A minibinder for a Novosphingobium PRC-barrel protein

The target is a PRC-barrel domain-containing protein from Novosphingobium sp., and the sequence shown may be just one of its domains. The site of interest combines short strands, loops and helical segments, with both nonpolar and polar side chains.

Target sequence: MKFFKLAAAASVAIMSTAMAAQAEDAVNLAVGTTVFGPQGGEVGTIEQVVDGNIVVNTGTNSAPLPAASFVQGEKGPMIGFTQAQLNEAIEAAKAQANAALASALVSGAALRSIDGVALGTVGEIEGDNVTVNLDTGPIVLPKSQFATDADGLIVRFTAEQLRAALSQAAG

Starting binder, a helical minibinder of 63 residues: DELYEKIKDLLRRIIEKNGDEKMKKALEAMMEALREYYENGDDDDDEEFWMILYQILKIIASS

Modelled complex:
């Protein structure tokens, strides 16, 4: 984990910085900077910079974008799409994720932690409340704690985080 | 896997279609950086990132 993921993250950060310099002039991607579209319209503001990704807030949505997708324009950093296009894409991605979750989050489904550890199965689902049948007993989690990955249904906790929370609750 | 291949195809189409040389160079640089990121990254950790990127490029390519 530590040195491989750190080396990969460091390599991506170094490559992203070098790629930005190779592509064009240095781009100012500081938090709070306004981002512009190809015709000079405002797309949004930079909300966060994380590991070579730039989180752009459009006022209604936020999404991470690769730093390499930005170039320096006359008004500031520029990307190849409008605010409307970015919002439509974010909403389409959310709809795709929601459809995938709706298909995966069914009673009897196998459930894994976000780090890939098998946890148990989905039990009863009532509205926003999802029962999870763990080997230690049932718990109830809100739907917002669930997502999908390439292998199916997950919760937004590592196995350790979940175990720690349950140990504290059980006393 | 499939998502990354779709992203590459969309980027190539957008690059060929785009008349702005500054934006074209940025898109080509992005494609190279994404290749490095894909080859060095863990698939499971990056799925949301790739899906959002795919949706953005799909919309751009269709416009």
């Amino acid at each position: 984990m530590k040195f491989f993921k750190l080396a990969a993250a460091a390599s991506v950060a170094i490559m992203s910085t070098a790629m930005a310099a190779q592509a064009e002039d240095a781009v100012n991607l500081a938090v709070g900077t306004t981002v512009f579209g190809p015709q000079g319209g405002e797309v949004g503001t930079i909300e966060q910079v994380v590991d070579g990704n730039i989180v752009v807030n459009t006022g209604t949505n936020s999404a991470p974008l690769p730093a390499a997708s930005f170039v320096q324009g006359e008004k500031g950093p520029m990307i190849g799409f409008t605010q409307a296009q970015l919002n439509e894409a974010i909403e389409a991605a959310k709809a795709q994720a929601n459809a995938a979750l709706a298909s995966a989050l069914v009673s009897g489904a196998a459930l894994r932690s976000i780090d890939g550890v098998a946890l148990g199965t989905v039990g009863e689902i009532e509205g926003d409340n999802v029962t999870v049948n763990l080997d230690t007993g049932p718990i109830v989690l809100p739907k917002s704690q669930f997502a999908t990955d390439a292998d199916g249904l997950i919760v937004r906790f590592t196995a350790e985080q979940l175990r720690a929370a349950l140990s504290q609750a059980a006393g | 896997d499939e998502l990354y291949e779709k992203i590459k195809d969309l980027l190539r189409r957008i690059i060929e279609k785009n008349g702005d040389e500054k934006m074209k160079k940025a898109l080509e640089a992005m494609m190279e950086a994404l290749r490095e990121y894909y080859e060095n990254g863990d698939d499971d950790d990056d799925e949301e990132f790739w899906m959002i990127l795919y949706q953005i490029l799909k919309i751009i390519a269709s416009s």

Every binding verdict here derives from a predicted interface, so structures and outcomes alike are computed, not measured. Each variant is made from the template, the best design so far. The first template is the starting binder, which the modelling cannot place reliably on the target.

M23R replaces a methionine in the binder's helix 2, as yet without an assignable partner, with a charged arginine. The variant is predicted to perform like the template. Its placement remains uncertain, and the edit is not kept.

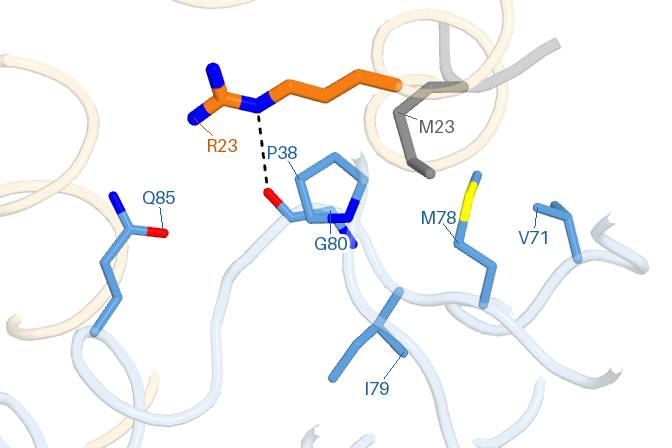
M23R near target P38, M78 and I79, with the old side chain in gray, the new one in orange and target residues in blue. Only one of the repeated predictions is pictured each time, with dashes for its possible hydrogen bonds; some don't hold up in repeat predictions, and the text doesn't count them.

D45L puts leucine in the acidic loop before the binder's helix 3, where the aspartate has no known contact. Predicted affinity is essentially unaltered. The binder still finds no definite position, and D45 stays.

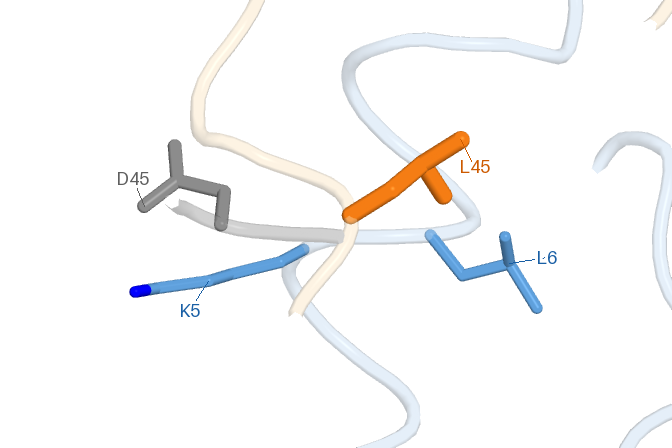
D45L with target K5 and L6.

E47Y exchanges a helix 3 glutamate, also without a defined partner, for an aromatic ring. This is expected to make binding no different. No dependable complex emerges, and the template stands.

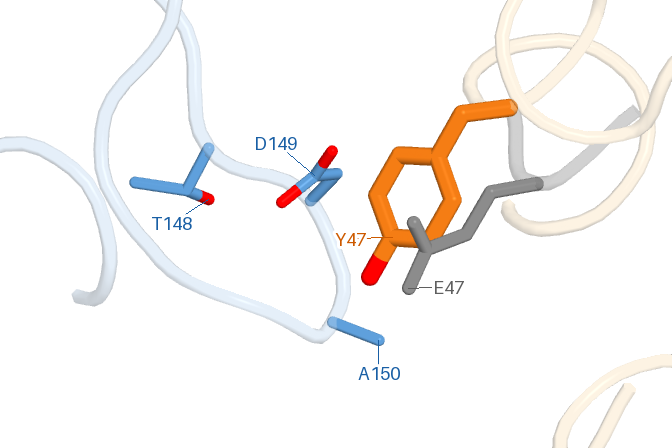
E47Y with target T148, D149 and A150.

E36Q removes the charge from a helix 2 glutamate whose contacts are likewise unknown. Modelled engagement with the target is about the same. The binder remains unplaced, so this tie, like the earlier ones, says little about what the position prefers.

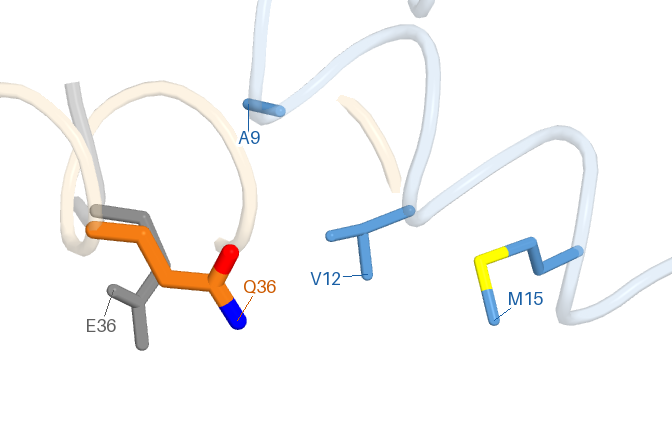
E36Q with target A9, V12 and M15.

I56F enlarges a helix 3 isoleucine that has no established contact. Relative to the template, the variant is predicted to bind worse. The rigid ring may be harder to accommodate, but neither design gives a structure trustworthy enough to check. I56 stays.

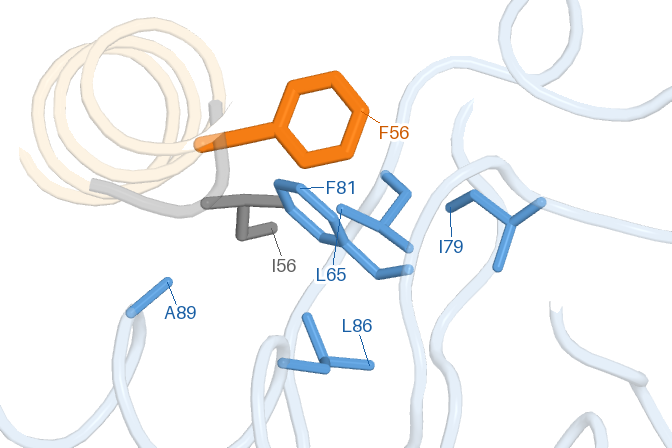
I56F with target L65, F81, L86 and A89.

M30N turns a helix 2 methionine, again with no assigned partner, into a short polar residue. The variant is predicted to underperform the template and is dropped. There are no reliable contacts to explain this, though asparagine offers less nonpolar surface and generally suits helices poorly.

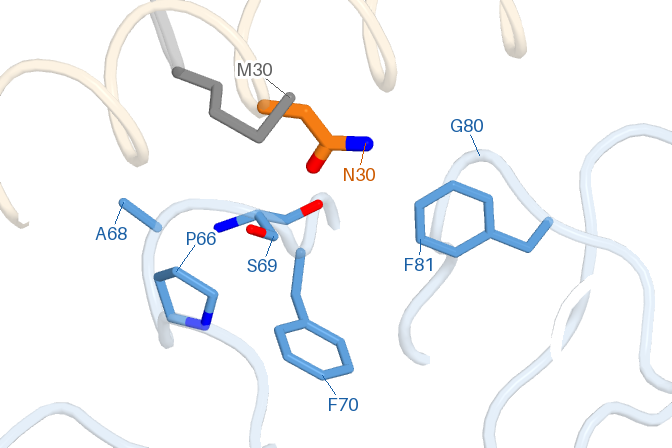
M30N with target P66, S69 and F81.

L27F makes a helix 2 leucine aromatic, at another position with no defined contact. Predicted affinity improves, and this variant becomes the template. The binder now takes up a credible position, with F27 lying against target G80. Glycine has no side chain, so it plausibly leaves room for a flat ring to settle close to the backbone.

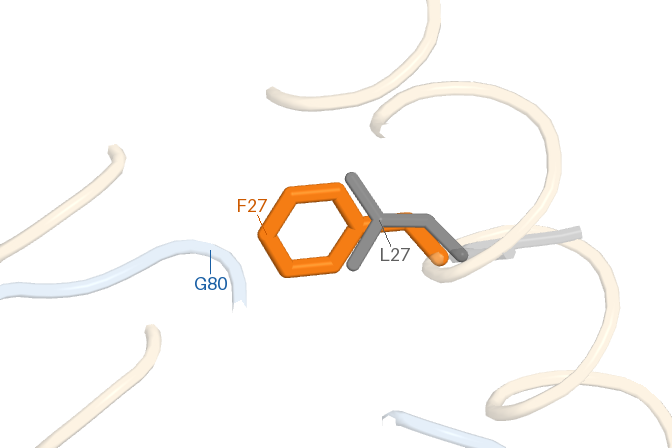
L27F with target G80.

A26L enlarges a helix 2 alanine that only grazes target A68, S69 and V71. Binding is expected to be about the same. Leucine rests against target S69, V71 and I79, while binder K22 loses its packing on V71. The gain and loss may cancel, and the edit is not carried forward.

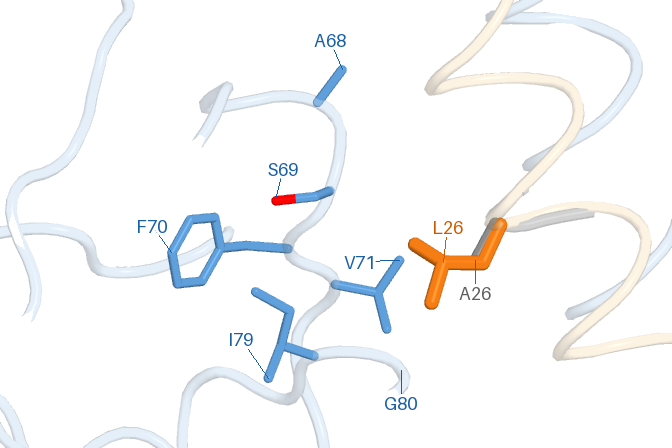
A26L with target S69, V71 and I79, the old binder overlaid on the new pose.

I60V removes one carbon from a helix 3 isoleucine that sits against target F81. Modelled engagement is enhanced, and the edit joins L27F in the template. Valine meets the same ring, so the contacts alone do not explain the gain. The shorter side chain may simply fit more comfortably.

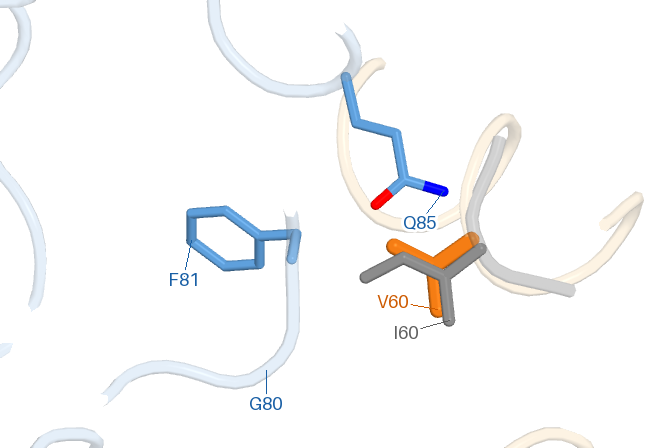
I60V with target G80, F81 and Q85.

V60Q replaces that valine, nestled against target F81, with a longer polar residue. The variant is predicted to bind far worse than the template, and it can no longer be placed reliably. An amide pressed against a nonpolar surface would give up water without finding hydrogen-bond partners, and the added length may also crowd the site. V60 stays.

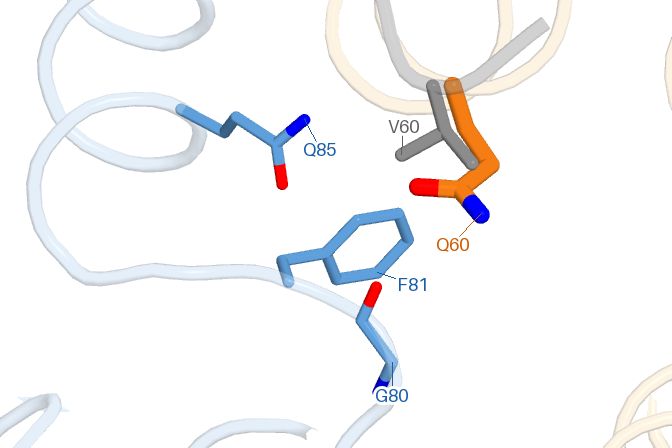
V60Q with target G80, F81 and Q85.

A29G removes the methyl group of a helix 2 alanine that brushes target A68. The variant is predicted to outperform the template by a wide margin, and it takes over, carrying L27F/A29G/I60V. Glycine itself only skims target A68 and S69, but the binder shifts. Binder A33 now packs on target P66 and binder Y37 hydrogen-bonds to target N53, while binder K22 comes off target V71. Glycine usually costs helix stability, but here the space it frees seems to let helix 2 seat better.

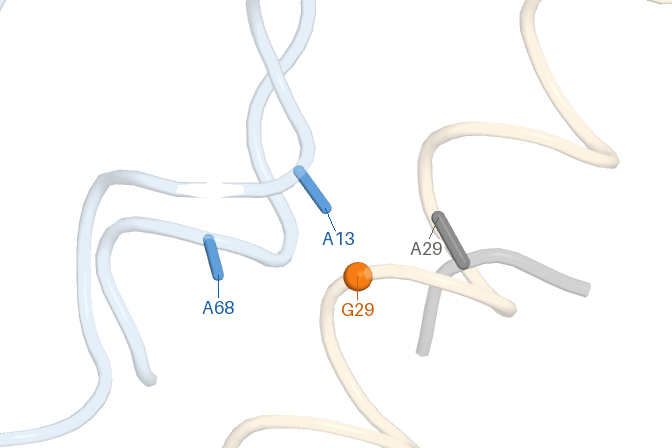
A29G with target A13 and A68.

K25R changes a helix 2 lysine in marginal contact with target V71, keeping the positive charge. Predicted affinity is little changed. Arginine just reaches target D25 and V71, and binder A33 loses its packing on target P66. The approach to D25 seems too glancing to help, and K25 stays.

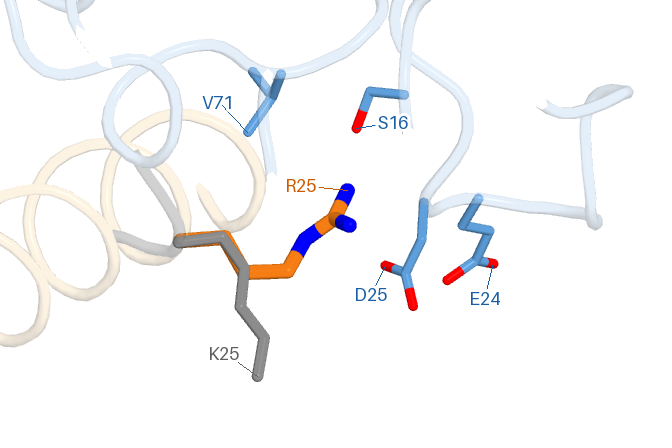
K25R with target E24, D25 and V71.

V60W puts the largest side chain where valine meets target F81. This is expected to make binding much weaker, and the edit is discarded. The model again loses any definite placement. Tryptophan is largely nonpolar, so polarity alone cannot account for the results here. Taken together, isoleucine, valine, glutamine and tryptophan suggest a tight space that suits a compact nonpolar residue.

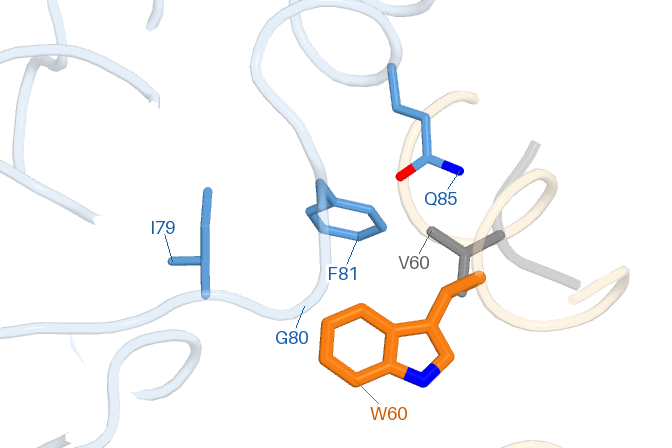
V60W with target G80, F81 and Q85.

L34Y replaces a helix 2 leucine that lightly touches target P66. Modelled engagement is severely impaired, so L34 stays. Tyrosine makes no lasting contact with the target, and the interface rearranges. Binder F49 gains packing on target L65, and binder Q55 a hydrogen bond to target Q96. However, binder Y37, I56 and V60 lose their contacts with target N53, Q85 and F81, respectively. Such scattered changes suggest that the bulkier ring disturbs how the binder's helices sit together.

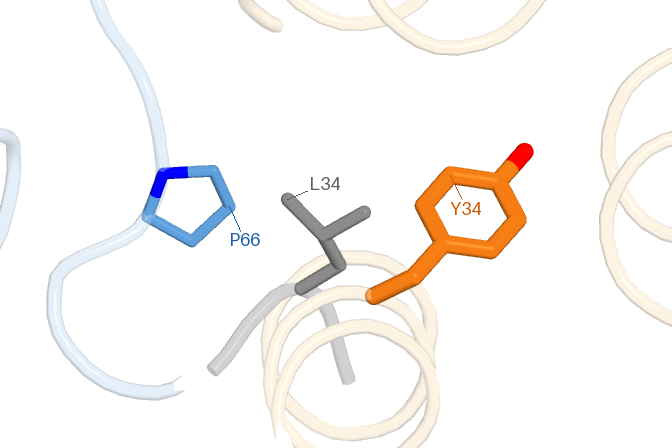
L34Y with target P66.

D44P introduces proline into the acidic loop, where the aspartate has no persistent contact with the target. The variant is expected to bind about as well as the template. Proline makes no lasting contact either, so stiffening this spot appears to offer nothing, and the edit is left out.

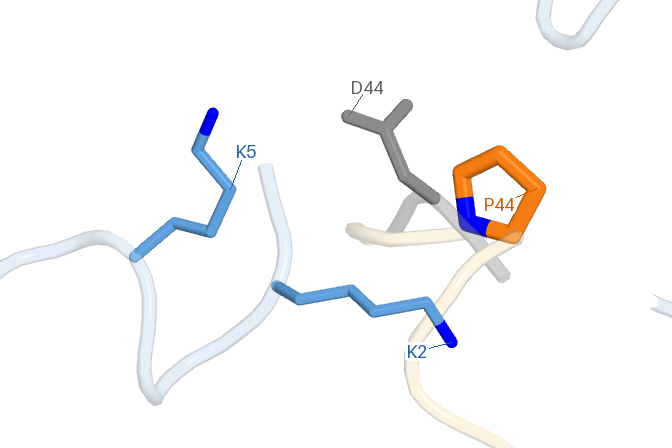
D44P with target K2 and K5.

D44E lengthens that same unengaged aspartate while keeping its charge. The variant is predicted to match the template, which stays as it is. Glutamate also finds no stable partner. Elsewhere, binder K22 loses a hydrogen bond to the backbone of target Q72, and binder A33 slips off target P66, suggesting that these contacts can vary at little cost.

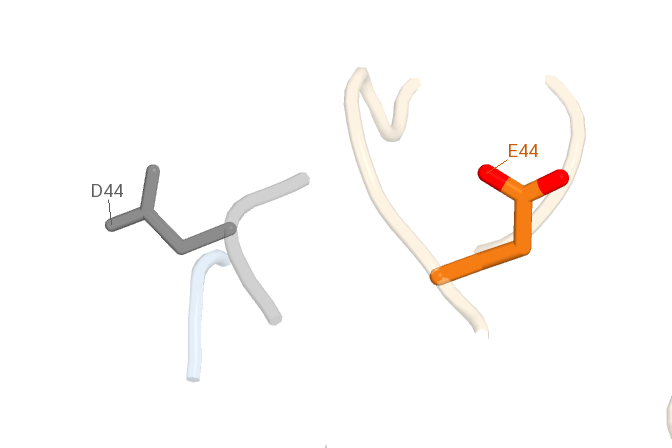
D44E, with the old binder overlaid on the new pose and no target residue near enough to draw.

A26S adds a hydroxyl to the alanine that, in the current template, packs on target V71. Predicted affinity is about level, and alanine is retained. Serine keeps V71 and hydrogen-bonds to the backbone of target S69, while binder K22 gains packing on target M78. Against this, binder A33 leaves target P66 and binder I56 leaves target Q85. As with leucine here, contacts seem to be traded without net benefit.

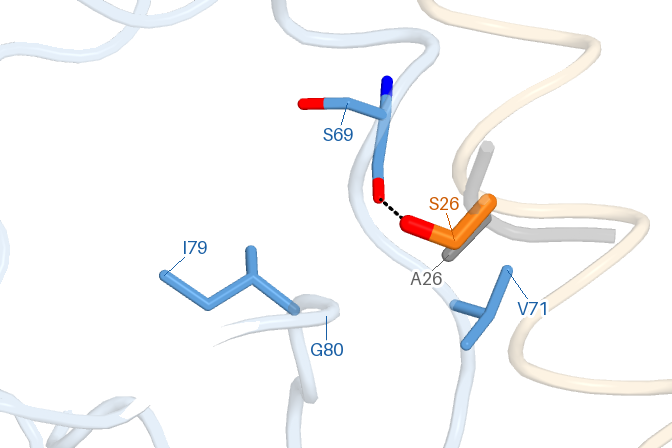
A26S with target S69, V71 and I79.

S63Y enlarges the binder's C-terminal serine, which grazes target Q85. Binding is expected to be weaker, and the edit is dropped. Tyrosine still only grazes Q85, and binder I56 loses its packing on that residue. The ring may unsettle the end of helix 3 while adding no useful contact.

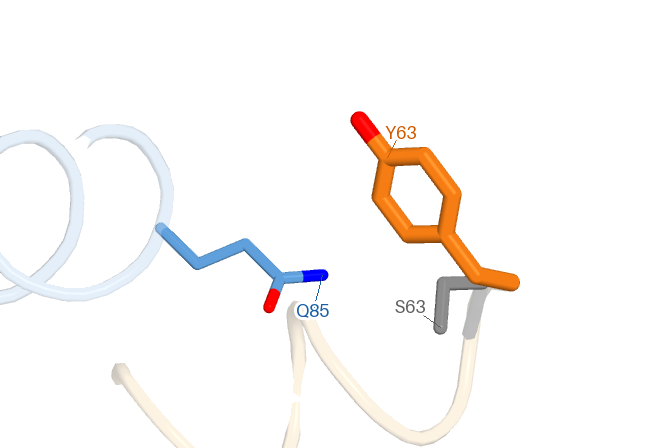
S63Y with target Q85.

The best design overall is L27F/A29G/I60V. It is predicted to bind far better than the starting binder, and its interface is modelled with confidence.

Final binder: DELYEKIKDLLRRIIEKNGDEKMKKAFEGMMEALREYYENGDDDDDEEFWMILYQILKIVASS

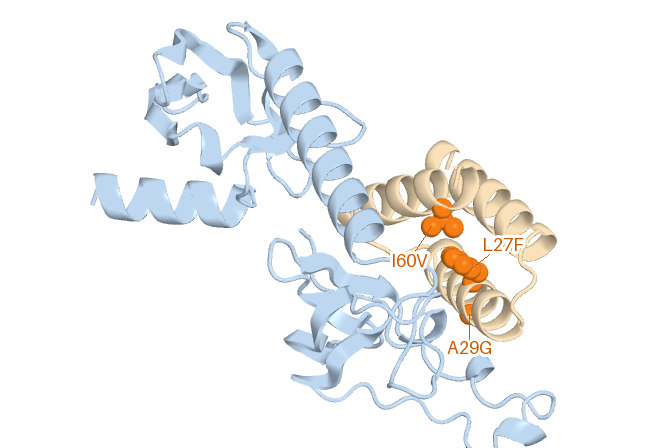
The whole final complex, with the target in pale blue, the binder in pale orange and the side chains that differ from the start as orange spheres.

The predictions favor a mostly nonpolar interface carried by the binder's helices 2 and 3. On helix 2, they favor an aromatic ring at 27 against target G80, and glycine at 29 beside target A68 and S69. Binder M23 covers target P38, M78 and I79, while binder A26, M30 and A33 meet target V71, S69 and P66, respectively. Binder K22 and Y37 flank this stretch with hydrogen bonds to the target's Q72 backbone and N53.

On helix 3, the clearest preference is for a compact nonpolar residue at 60, with valine the best of those tried against target F81. Binder I56 lies on target F81, Q85 and A89, and binder M51, Q55 and I59 extend the contact along the target helix from Q85 to Q96. Binder F49 covers target P64 and P66, binder I52 meets target A63, and binder E47 rests on target D149. Many of these positions are untested, or tested only before the binder could be placed, so their ideal side chains remain open.

The predictions argue against glutamine or tryptophan at binder position 60 and tyrosine at 34 or 63, and less certainly against phenylalanine at 56 and asparagine at 30. The edits tried at 25, 26 and 44 bring no expected benefit. Overall, the predictions favor close fit over added bulk, with a ring where the target leaves room and small residues where the binder must approach closely.